Mutating a Nanobody Against L-Rhamnose Mutarotase

The target is L-rhamnose mutarotase from an Acidimicrobiaceae bacterium, an enzyme that interconverts the alpha and beta forms of the sugar L-rhamnose. The binder is a nanobody, a single antibody domain that reaches its target mainly through three loops, CDR1, CDR2 and CDR3. Structures and outcomes alike are computed from models and interface scores; none of this is measured at the bench.

The target sequence: MDYGCLTFRLRAGREEEYKRRHTEVWAELEEALRNEGFKKDAVFIAGRQVVVYLEHPDDVRRGLERIAEMDVSKRWSEYFSDLMLEEPVEAELVWRLT
The starting nanobody: QVQLQESGGGLVQPGGSLRLSCAASGFTSYDYRNGWFRQAPGKEREFVAASNLLYGSTNYADSVKGRFTISTDNAKNTVYLQMNSLNSGDTAVYYCAAGSYLLFRSTAPSDFKYWGQGTQVTVSS

Modelled complex:
Amino acid sequence: MDYGCLTFRLRAGREEEYKRRHTEVWAELEEALRNEGFKKDAVFIAGRQVVVYLEHPDDVRRGLERIAEMDVSKRWSEYFSDLMLEEPVEAELVWRLT
Amino acid sequence: QVQLQESGGGLVQPGGSLRLSCAASGFTSYDYRNGWFRQAPGKEREFVAASNLLYGSTNYADSVKGRFTISTDNAKNTVYLQMNSLNSGDTAVYYCAAGSYLLFRSTAPSDFKYWGQGTQVTVSS
Repeated sequence: MDYGCLTFRLRAGREEEYKRRHTEVWAELEEALRNEGFKKDAVFIAGRQVVVYLEHPDDVRRGLERIAEMDVSKRWSEYFSDLMLEEPVEAELVWRLT
Repeated sequence: QVQLQESGGGLVQPGGSLRLSCAASGFTSYDYRNGWFRQAPGKEREFVAASNLLYGSTNYADSVKGRFTISTDNAKNTVYLQMNSLNSGDTAVYYCAAGSYLLFRSTAPSDFKYWGQGTQVTVSS
């Protein structure tokens, strides 16, 4: 199992809208994530800080690259781009309980 | 197929300026992260600059901050690198690169999927 974590900040005042848009995640996007083999995709928010946690049986980064080439992923990212202060960064895994 | 082609390289005196262009073709959407790398003789390819049009962000190597500016013209599918105050340390082959908008501000060449053939920049003292 490979683990991934992305983090970024939202523009001020956009926190509630960010949460609201995630109540209606597009079924096409969910299907694409499942078809790529992602086992977990969880989005957390603490104030303006967003954390996305991912699990993939093989390679999270390659899975994200394949997803990013799909039209639904590009449309989803554009849909959210107005809320984001910065592009995501990949967090380093430093410890896990096995 | 995504294809990238650089132009605008050449010979320039120290303190001079050049503008590099990178024409992109085969893109159906230009929301990739676009970057410039360079490789001097005997050295590894190193990051110079990147922009992510989707997020409106740019990042630069420390050695070029304040001297180089990356920009894009989406209508022409073209990425530019304006290079000012050039010095001999800027002599290199410059490569245009493109990768996923999910590159997480990476500066590693292995994170960029598409590459041009390069354009030579020579700063002669």

Residues are numbered sequentially along each chain. How does the starting design sit? Its loops lie across the target's helices and the loop that runs through E87 and P88. From CDR1, D31 packs against the target's K74, Y32 hydrogen-bonds to E69, and R33 forms a salt bridge with E87. From CDR2, N52 and S57 hydrogen-bond to E87, L54 rests on S77 and E78, and Y55 covers M84, E87 and P88. From CDR3, Y101 reaches A68, S73, K74 and S77, F104 sits among L6, L64, P88 and V89, and D111 pairs with R61. Notice how much of this target surface is acidic.

Suppose someone swapped in R33N+Y101P. In CDR1, R33 holds the target's E87 by a salt bridge; in CDR3, Y101 packs on A68, K74 and S77 and hydrogen-bonds to S73 and S77. Would that be an upgrade for binding? No, a predicted downgrade, and the starting design stays the reference. The model cannot place either new side chain reliably. A likely reason is that asparagine has no charge to offer E87 and proline has no hydroxyl to replace tyrosine's.

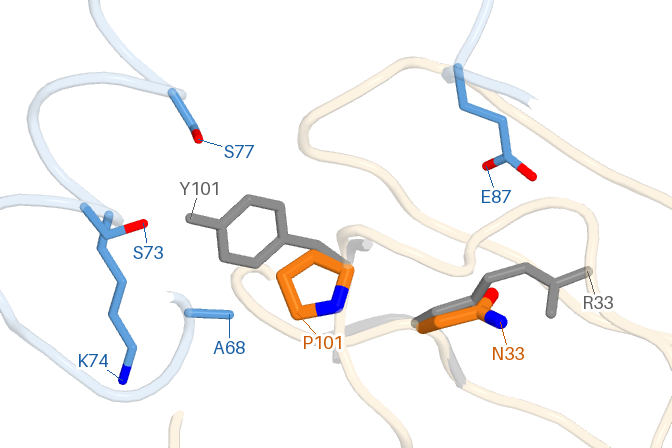
R33N and Y101P laid onto the earlier design's pose, with the old side chains gray, the new ones orange, and the target's A68, S73, K74, S77 and E87 blue. Only one of the repeated predictions is pictured each time, with dashes for its possible hydrogen bonds; some don't hold up in repeat predictions, and the text doesn't count them.

If L54Q+R105K were made, would you call the result a stronger or weaker binder? L54, in CDR2, packs on the target's S77 and E78, while R105, in CDR3, lies against E87 and V89. Weaker, by prediction, so neither mutation is kept. No trustworthy placement emerges for the new residues. Since lysine keeps arginine's positive charge, the loss of greasy leucine may matter more, but the pair was never separated.

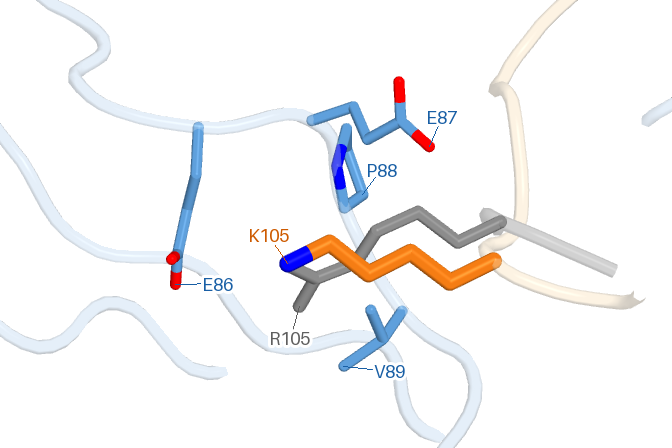
R105K beside the target's E86, E87, P88 and V89.

Now evaluate how N52D+Y55E compares with the best design so far, still the starting one. Both positions are in CDR2: N52 hydrogen-bonds to the target's E87, and Y55 packs on M84, E87 and P88. The mutant probably underperforms the reference, and is dropped. Its new contacts cannot be modelled with confidence, but both mutations bring negative charge toward a glutamate, so repulsion is a reasonable inference.

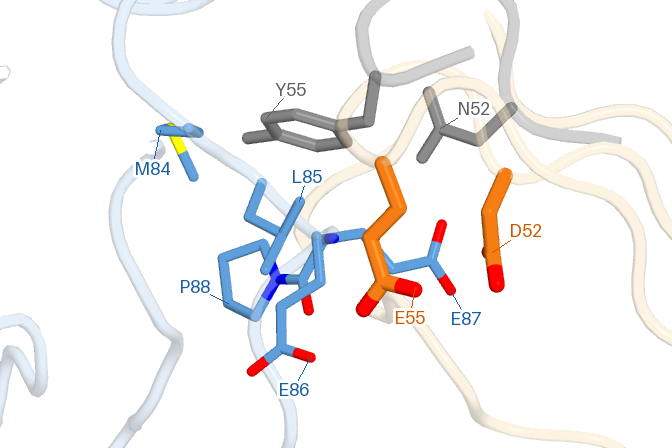
N52D and Y55E laid onto the earlier design's pose, near the target's M84, L85, E86, E87 and P88.

Does R33N+D111V strengthen how the binder holds onto the target? Each old residue makes a salt bridge: R33 with the target's E87, and D111, in CDR3, with R61. No, binding is predicted to get weaker, and the reference stands. The new side chains have no dependable placement. Neither asparagine nor valine carries a charge, so both salt bridges must go, which probably explains the drop.

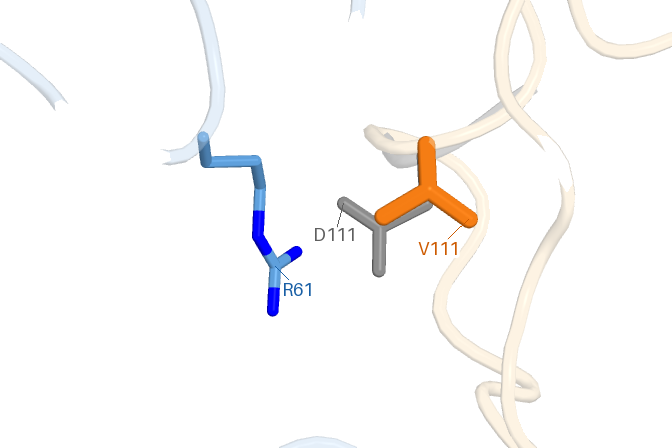
D111V laid onto the earlier design's pose, beside the target's R61.

Determine whether binding rises after L53M+Y101R. L53, in CDR2, has no steady contact with the target; Y101 has the rich set already described, with A68, S73, K74 and S77. Yes, it is predicted to rise, and both mutations are carried forward. The pose shifts: R101 now packs on the target's E65, Y30 gains a hydrogen bond to D71 and packs on K74, Y55 reaches S81, and L102 loses A68. M53 still touches nothing steadily. Positive arginine beside negative E65 is a plausible gain, though the two mutations were not tested apart.

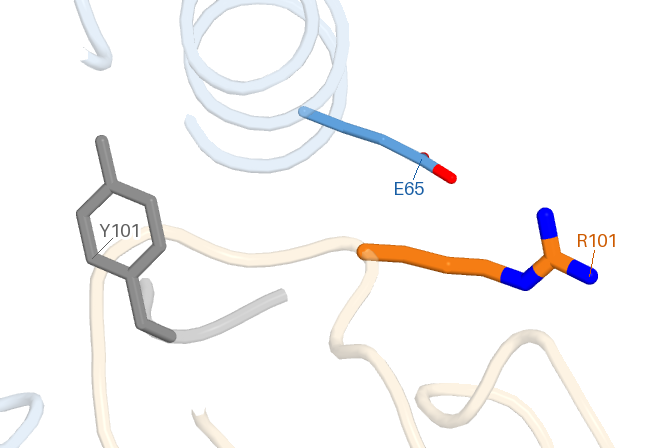
Y101R near the target's E65, with the old binder laid onto the new pose.

Is the A108K mutant predicted to strengthen or weaken binding to the target? A108 sits in CDR3 and has no steady contact with the target. Predicted to strengthen it, so K108 joins the best design so far. Yet K108 makes no steady contact either. The pose shifts around it: D31 packs on K74 and Y32 hydrogen-bonds to E69, while Y30 lets go of D71 and K74 and Y55 leaves S81. The mutation stands alone, so the credit is its own, but the contacts do not show why it helps.

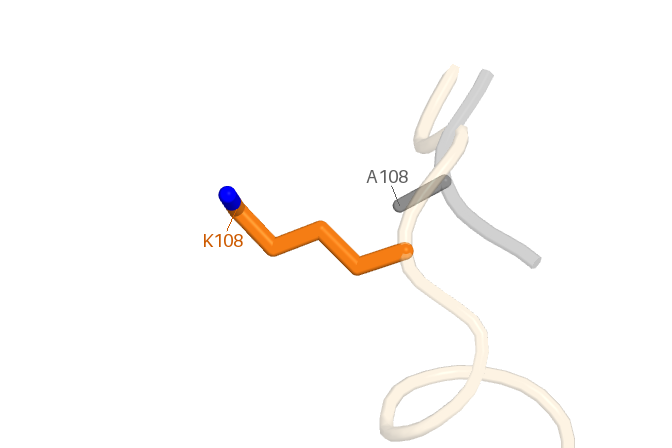
A108K, with no target residue close enough to be drawn.

Suppose someone swapped in T28D+D31Y. T28, in CDR1, touches nothing steadily, and D31 packs on the target's K74. Would that be an upgrade? Yes, and a large one by prediction, so both mutations are kept. Y31 still packs on K74 and now also packs on, and hydrogen-bonds to, E78. Y55 gains a hydrogen bond to S77 but gives up P88, and L54 leaves S81. Replacing an aspartate near E78 with a neutral, aromatic tyrosine is a sensible explanation; D28 makes no steady contact, and its share is unknown.

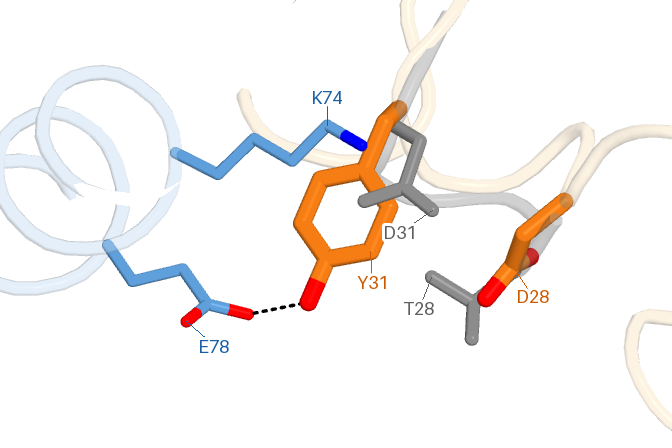
T28D and D31Y, with the target's K74 and E78.

If Y32G+Y55F were made, would the result be a stronger or weaker binder? Y32 hydrogen-bonds to and packs on the target's E69; Y55 hydrogen-bonds to S77 and packs on M84. Much weaker, the prediction says, and the mutant is set aside. The model gives no reliable position for either replacement. Glycine has no side chain and phenylalanine no hydroxyl, so neither tyrosine's hydrogen bond can be remade, a likely part of the loss.

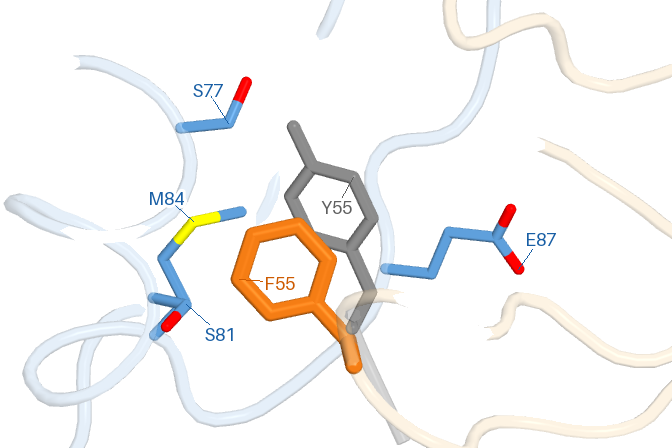
Y55F laid onto the earlier design's pose, near the target's S77, S81, M84 and E87.

Evaluate how L102G+F104W affects this binder compared with the best design so far. In CDR3, L102 packs on the target's L64 and A68, and F104 on L6, E87 and P88. It probably underperforms the reference, by a wide margin, and is not kept. The binder takes up a different pose. W104 looks busy, packing on S81, M84, E87 and P88, hydrogen-bonding to S81 and, through its backbone, to L85; G102 has only a backbone hydrogen bond with E87. Glycine cannot fill the greasy spot by L64 and A68, which may be why added contacts do not rescue the mutant.

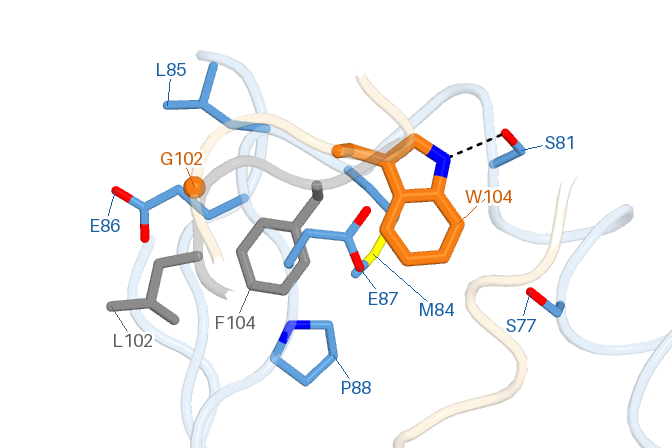
L102G and F104W near the target's S77, S81, M84, L85, E86, E87 and P88, with the old binder laid onto the new pose.

Does R101N+F104M strengthen how the binder holds on? In the current pose, R101 packs on the target's A68, K74 and S77, and its side chain hydrogen-bonds to S73, S77 and the backbone of A68 and S73. F104 packs on L6, E87 and P88. No, binding is predicted to become far weaker, and the reference is unchanged. N101 makes only faint contact with S77 and P88, and M104 moves to R61. Y55 also loses its hydrogen bond to S77. Asparagine is shorter and uncharged, so it probably cannot hold arginine's network.

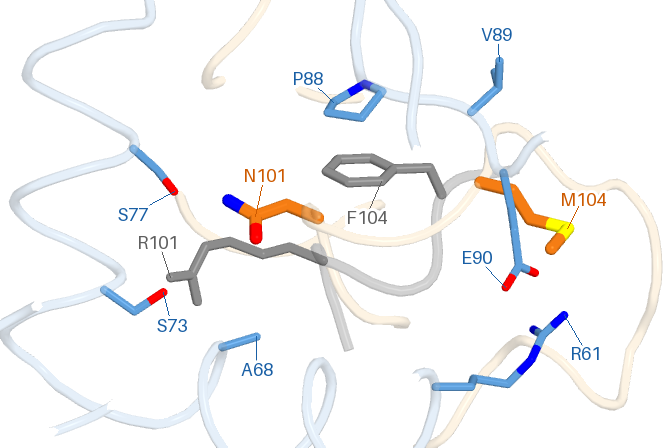
R101N and F104M, with the target's R61, A68, S73, S77, P88, V89 and E90.

Determine whether binding rises after L102I+F104V, a gentler pair. L102 packs on the target's L64 and A68, F104 on L6, E87 and P88. No, it is predicted to fall, though not as steeply as with the previous mutant, and the reference stays. I102 packs on L64 and E65, while V104 keeps only E87. Y55 gains P88, but R33 loses its salt bridge with E87 and N52 its hydrogen bond there. Valine is smaller than phenylalanine and has no ring, so it plausibly covers too little.

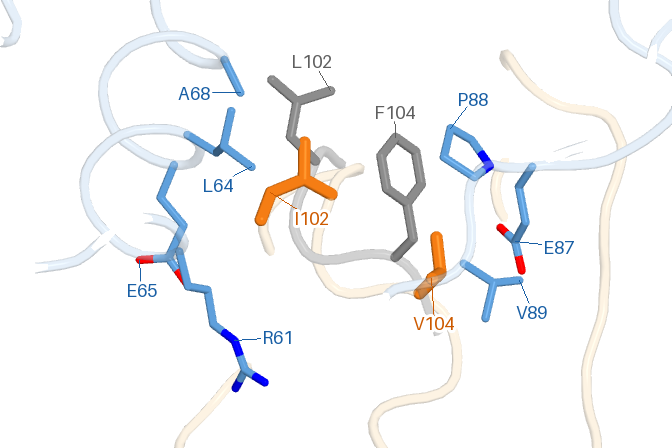
L102I and F104V, with the target's R61, L64, E65, A68, E87, P88 and V89.

Is the S57L+L103V mutant predicted to strengthen or weaken binding? S57, in CDR2, hydrogen-bonds to the target's E87, and L103, in CDR3, packs on R61 and E65. Predicted to weaken it, so neither is adopted. L57 packs on E86 and E87 without a hydrogen bond, and V103 keeps E65 but loses R61. F104 lets go of L6, and D111 ends up near E65, negative beside negative. Greasy leucine is probably a poor substitute for a serine that can hydrogen-bond to a charged glutamate.

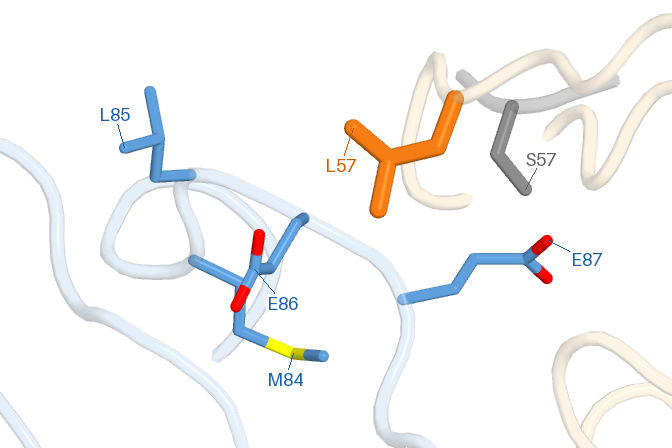
S57L beside the target's M84, L85, E86 and E87.

Suppose someone swapped in Y55Q, alone. Y55 hydrogen-bonds to the target's S77 and packs on M84. Would that be an upgrade? No, a predicted downgrade, and tyrosine stays. Q55 still packs on M84, but the bond to S77 is gone, and N52 no longer packs on E87. Glutamine is polar yet has no aromatic ring, so polarity alone seems not to be enough here. With a single mutation, the loss belongs to this position.

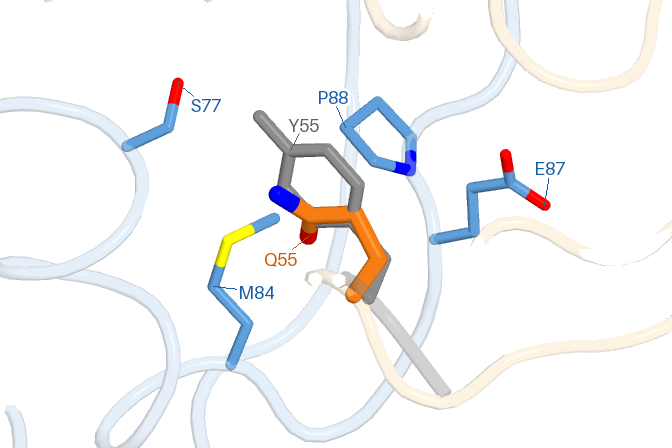
Y55Q, with the target's S77, M84, E87 and P88.

If Y32P+F104V were made, stronger or weaker? Y32 hydrogen-bonds to and packs on the target's E69; F104 packs on L6, E87 and P88. Far weaker, by prediction, and the mutant goes no further. No dependable contacts can be modelled. Proline's side chain cannot hydrogen-bond to E69, and valine again brings less bulk than phenylalanine; either could contribute.

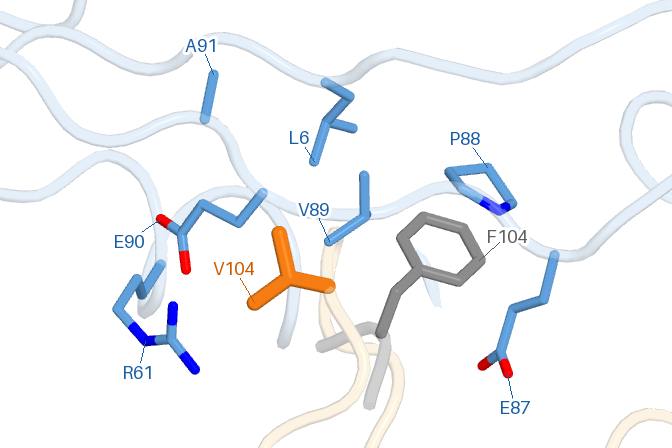
F104V laid onto the earlier design's pose, near the target's L6, R61, E87, P88, V89, E90 and A91.

Evaluate how D28N+R101Y compares with the best design so far. D28 has no steady contact; R101 has its network around the target's A68, S73, K74 and S77. The mutant probably underperforms the reference, and by a lot, so arginine remains. Yet Y101 keeps nearly every contact, packing on A68, K74 and S77 and hydrogen-bonding to S73, S77 and the backbone of S73 and K74. Only a few bonds differ, including Y55's to S77, which is lost. The contacts do not account for so large a fall; losing arginine's positive charge on an acidic surface is one possibility.

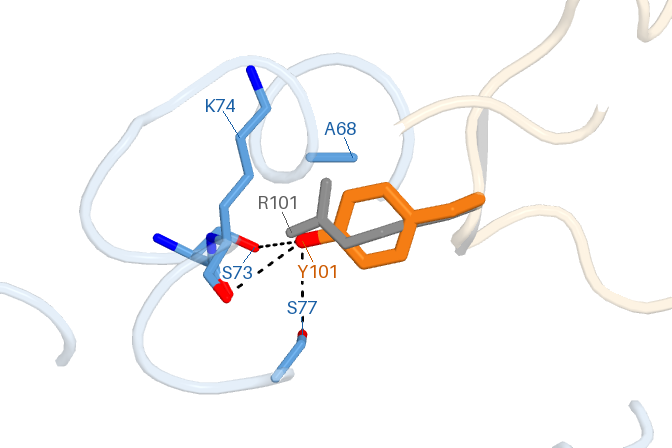
R101Y, with the target's A68, S73, K74 and S77.

Does R33K+L54K strengthen how the binder holds onto the target? R33 forms its salt bridge with the target's E87, and L54 packs on S77 and E78. No, binding is predicted to get far weaker, and both old residues stay. The model cannot settle the new lysines. K33 keeps the positive charge, so charge loss cannot be the reason; trading greasy leucine for a charged side chain may be, but the pair leaves this open.

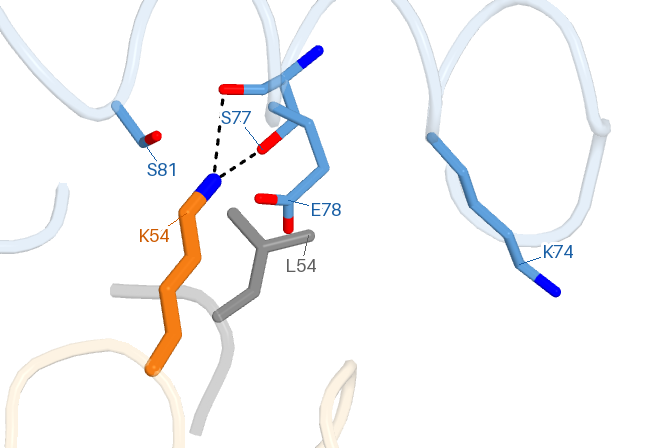
L54K near the target's K74, S77, E78 and S81.

The best design overall therefore carries T28D, D31Y, L53M, Y101R and A108K, and is predicted to bind far better than the starting nanobody: QVQLQESGGGLVQPGGSLRLSCAASGFDSYYYRNGWFRQAPGKEREFVAASNMLYGSTNYADSVKGRFTISTDNAKNTVYLQMNSLNSGDTAVYYCAAGSRLLFRSTKPSDFKYWGQGTQVTVSS

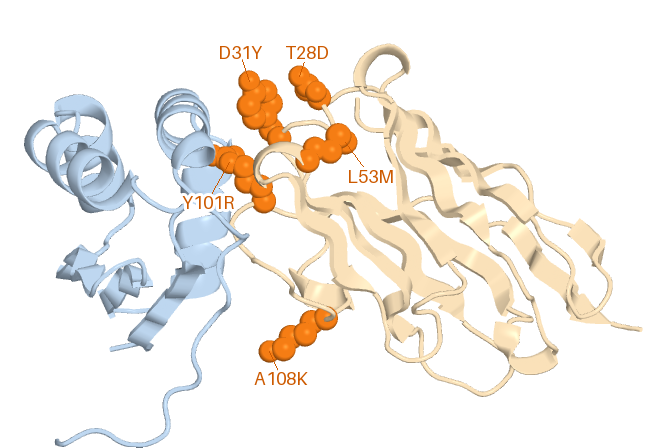
The whole final complex, target pale blue and binder pale orange, with the side chains that differ from the start shown as orange spheres.

What, then, does this target want from a binder? The predictions favor arginine at 101, within reach of A68, S73 and S77: tyrosine, asparagine and proline all fare worse there, though always alongside another mutation. They favor tyrosine at 31, beside K74 and E78, with the caveat that it arrived together with T28D. Tyrosine at 55 has the cleanest support, since glutamine loses on its own. Tyrosine at 32, facing E69, looks valuable too.

Around E87, the predictions favor arginine at 33 and small polar residues at 52 and 57. Greasy side chains suit 54 and 102, and phenylalanine suits 104, where valine, methionine and even larger tryptophan all appear in losing pairs. D111 answers the target's R61. Lysine at 108 helps on its own, for reasons the contacts do not reveal.

What should be avoided? Added negative charge near E87, loss of the charged partners at 33 and 111, and aromatic residues cut down to small ones. Be wary, too, of judging by contacts alone: W104 gains several and Y101 keeps most, yet both mutants are predicted to be much weaker.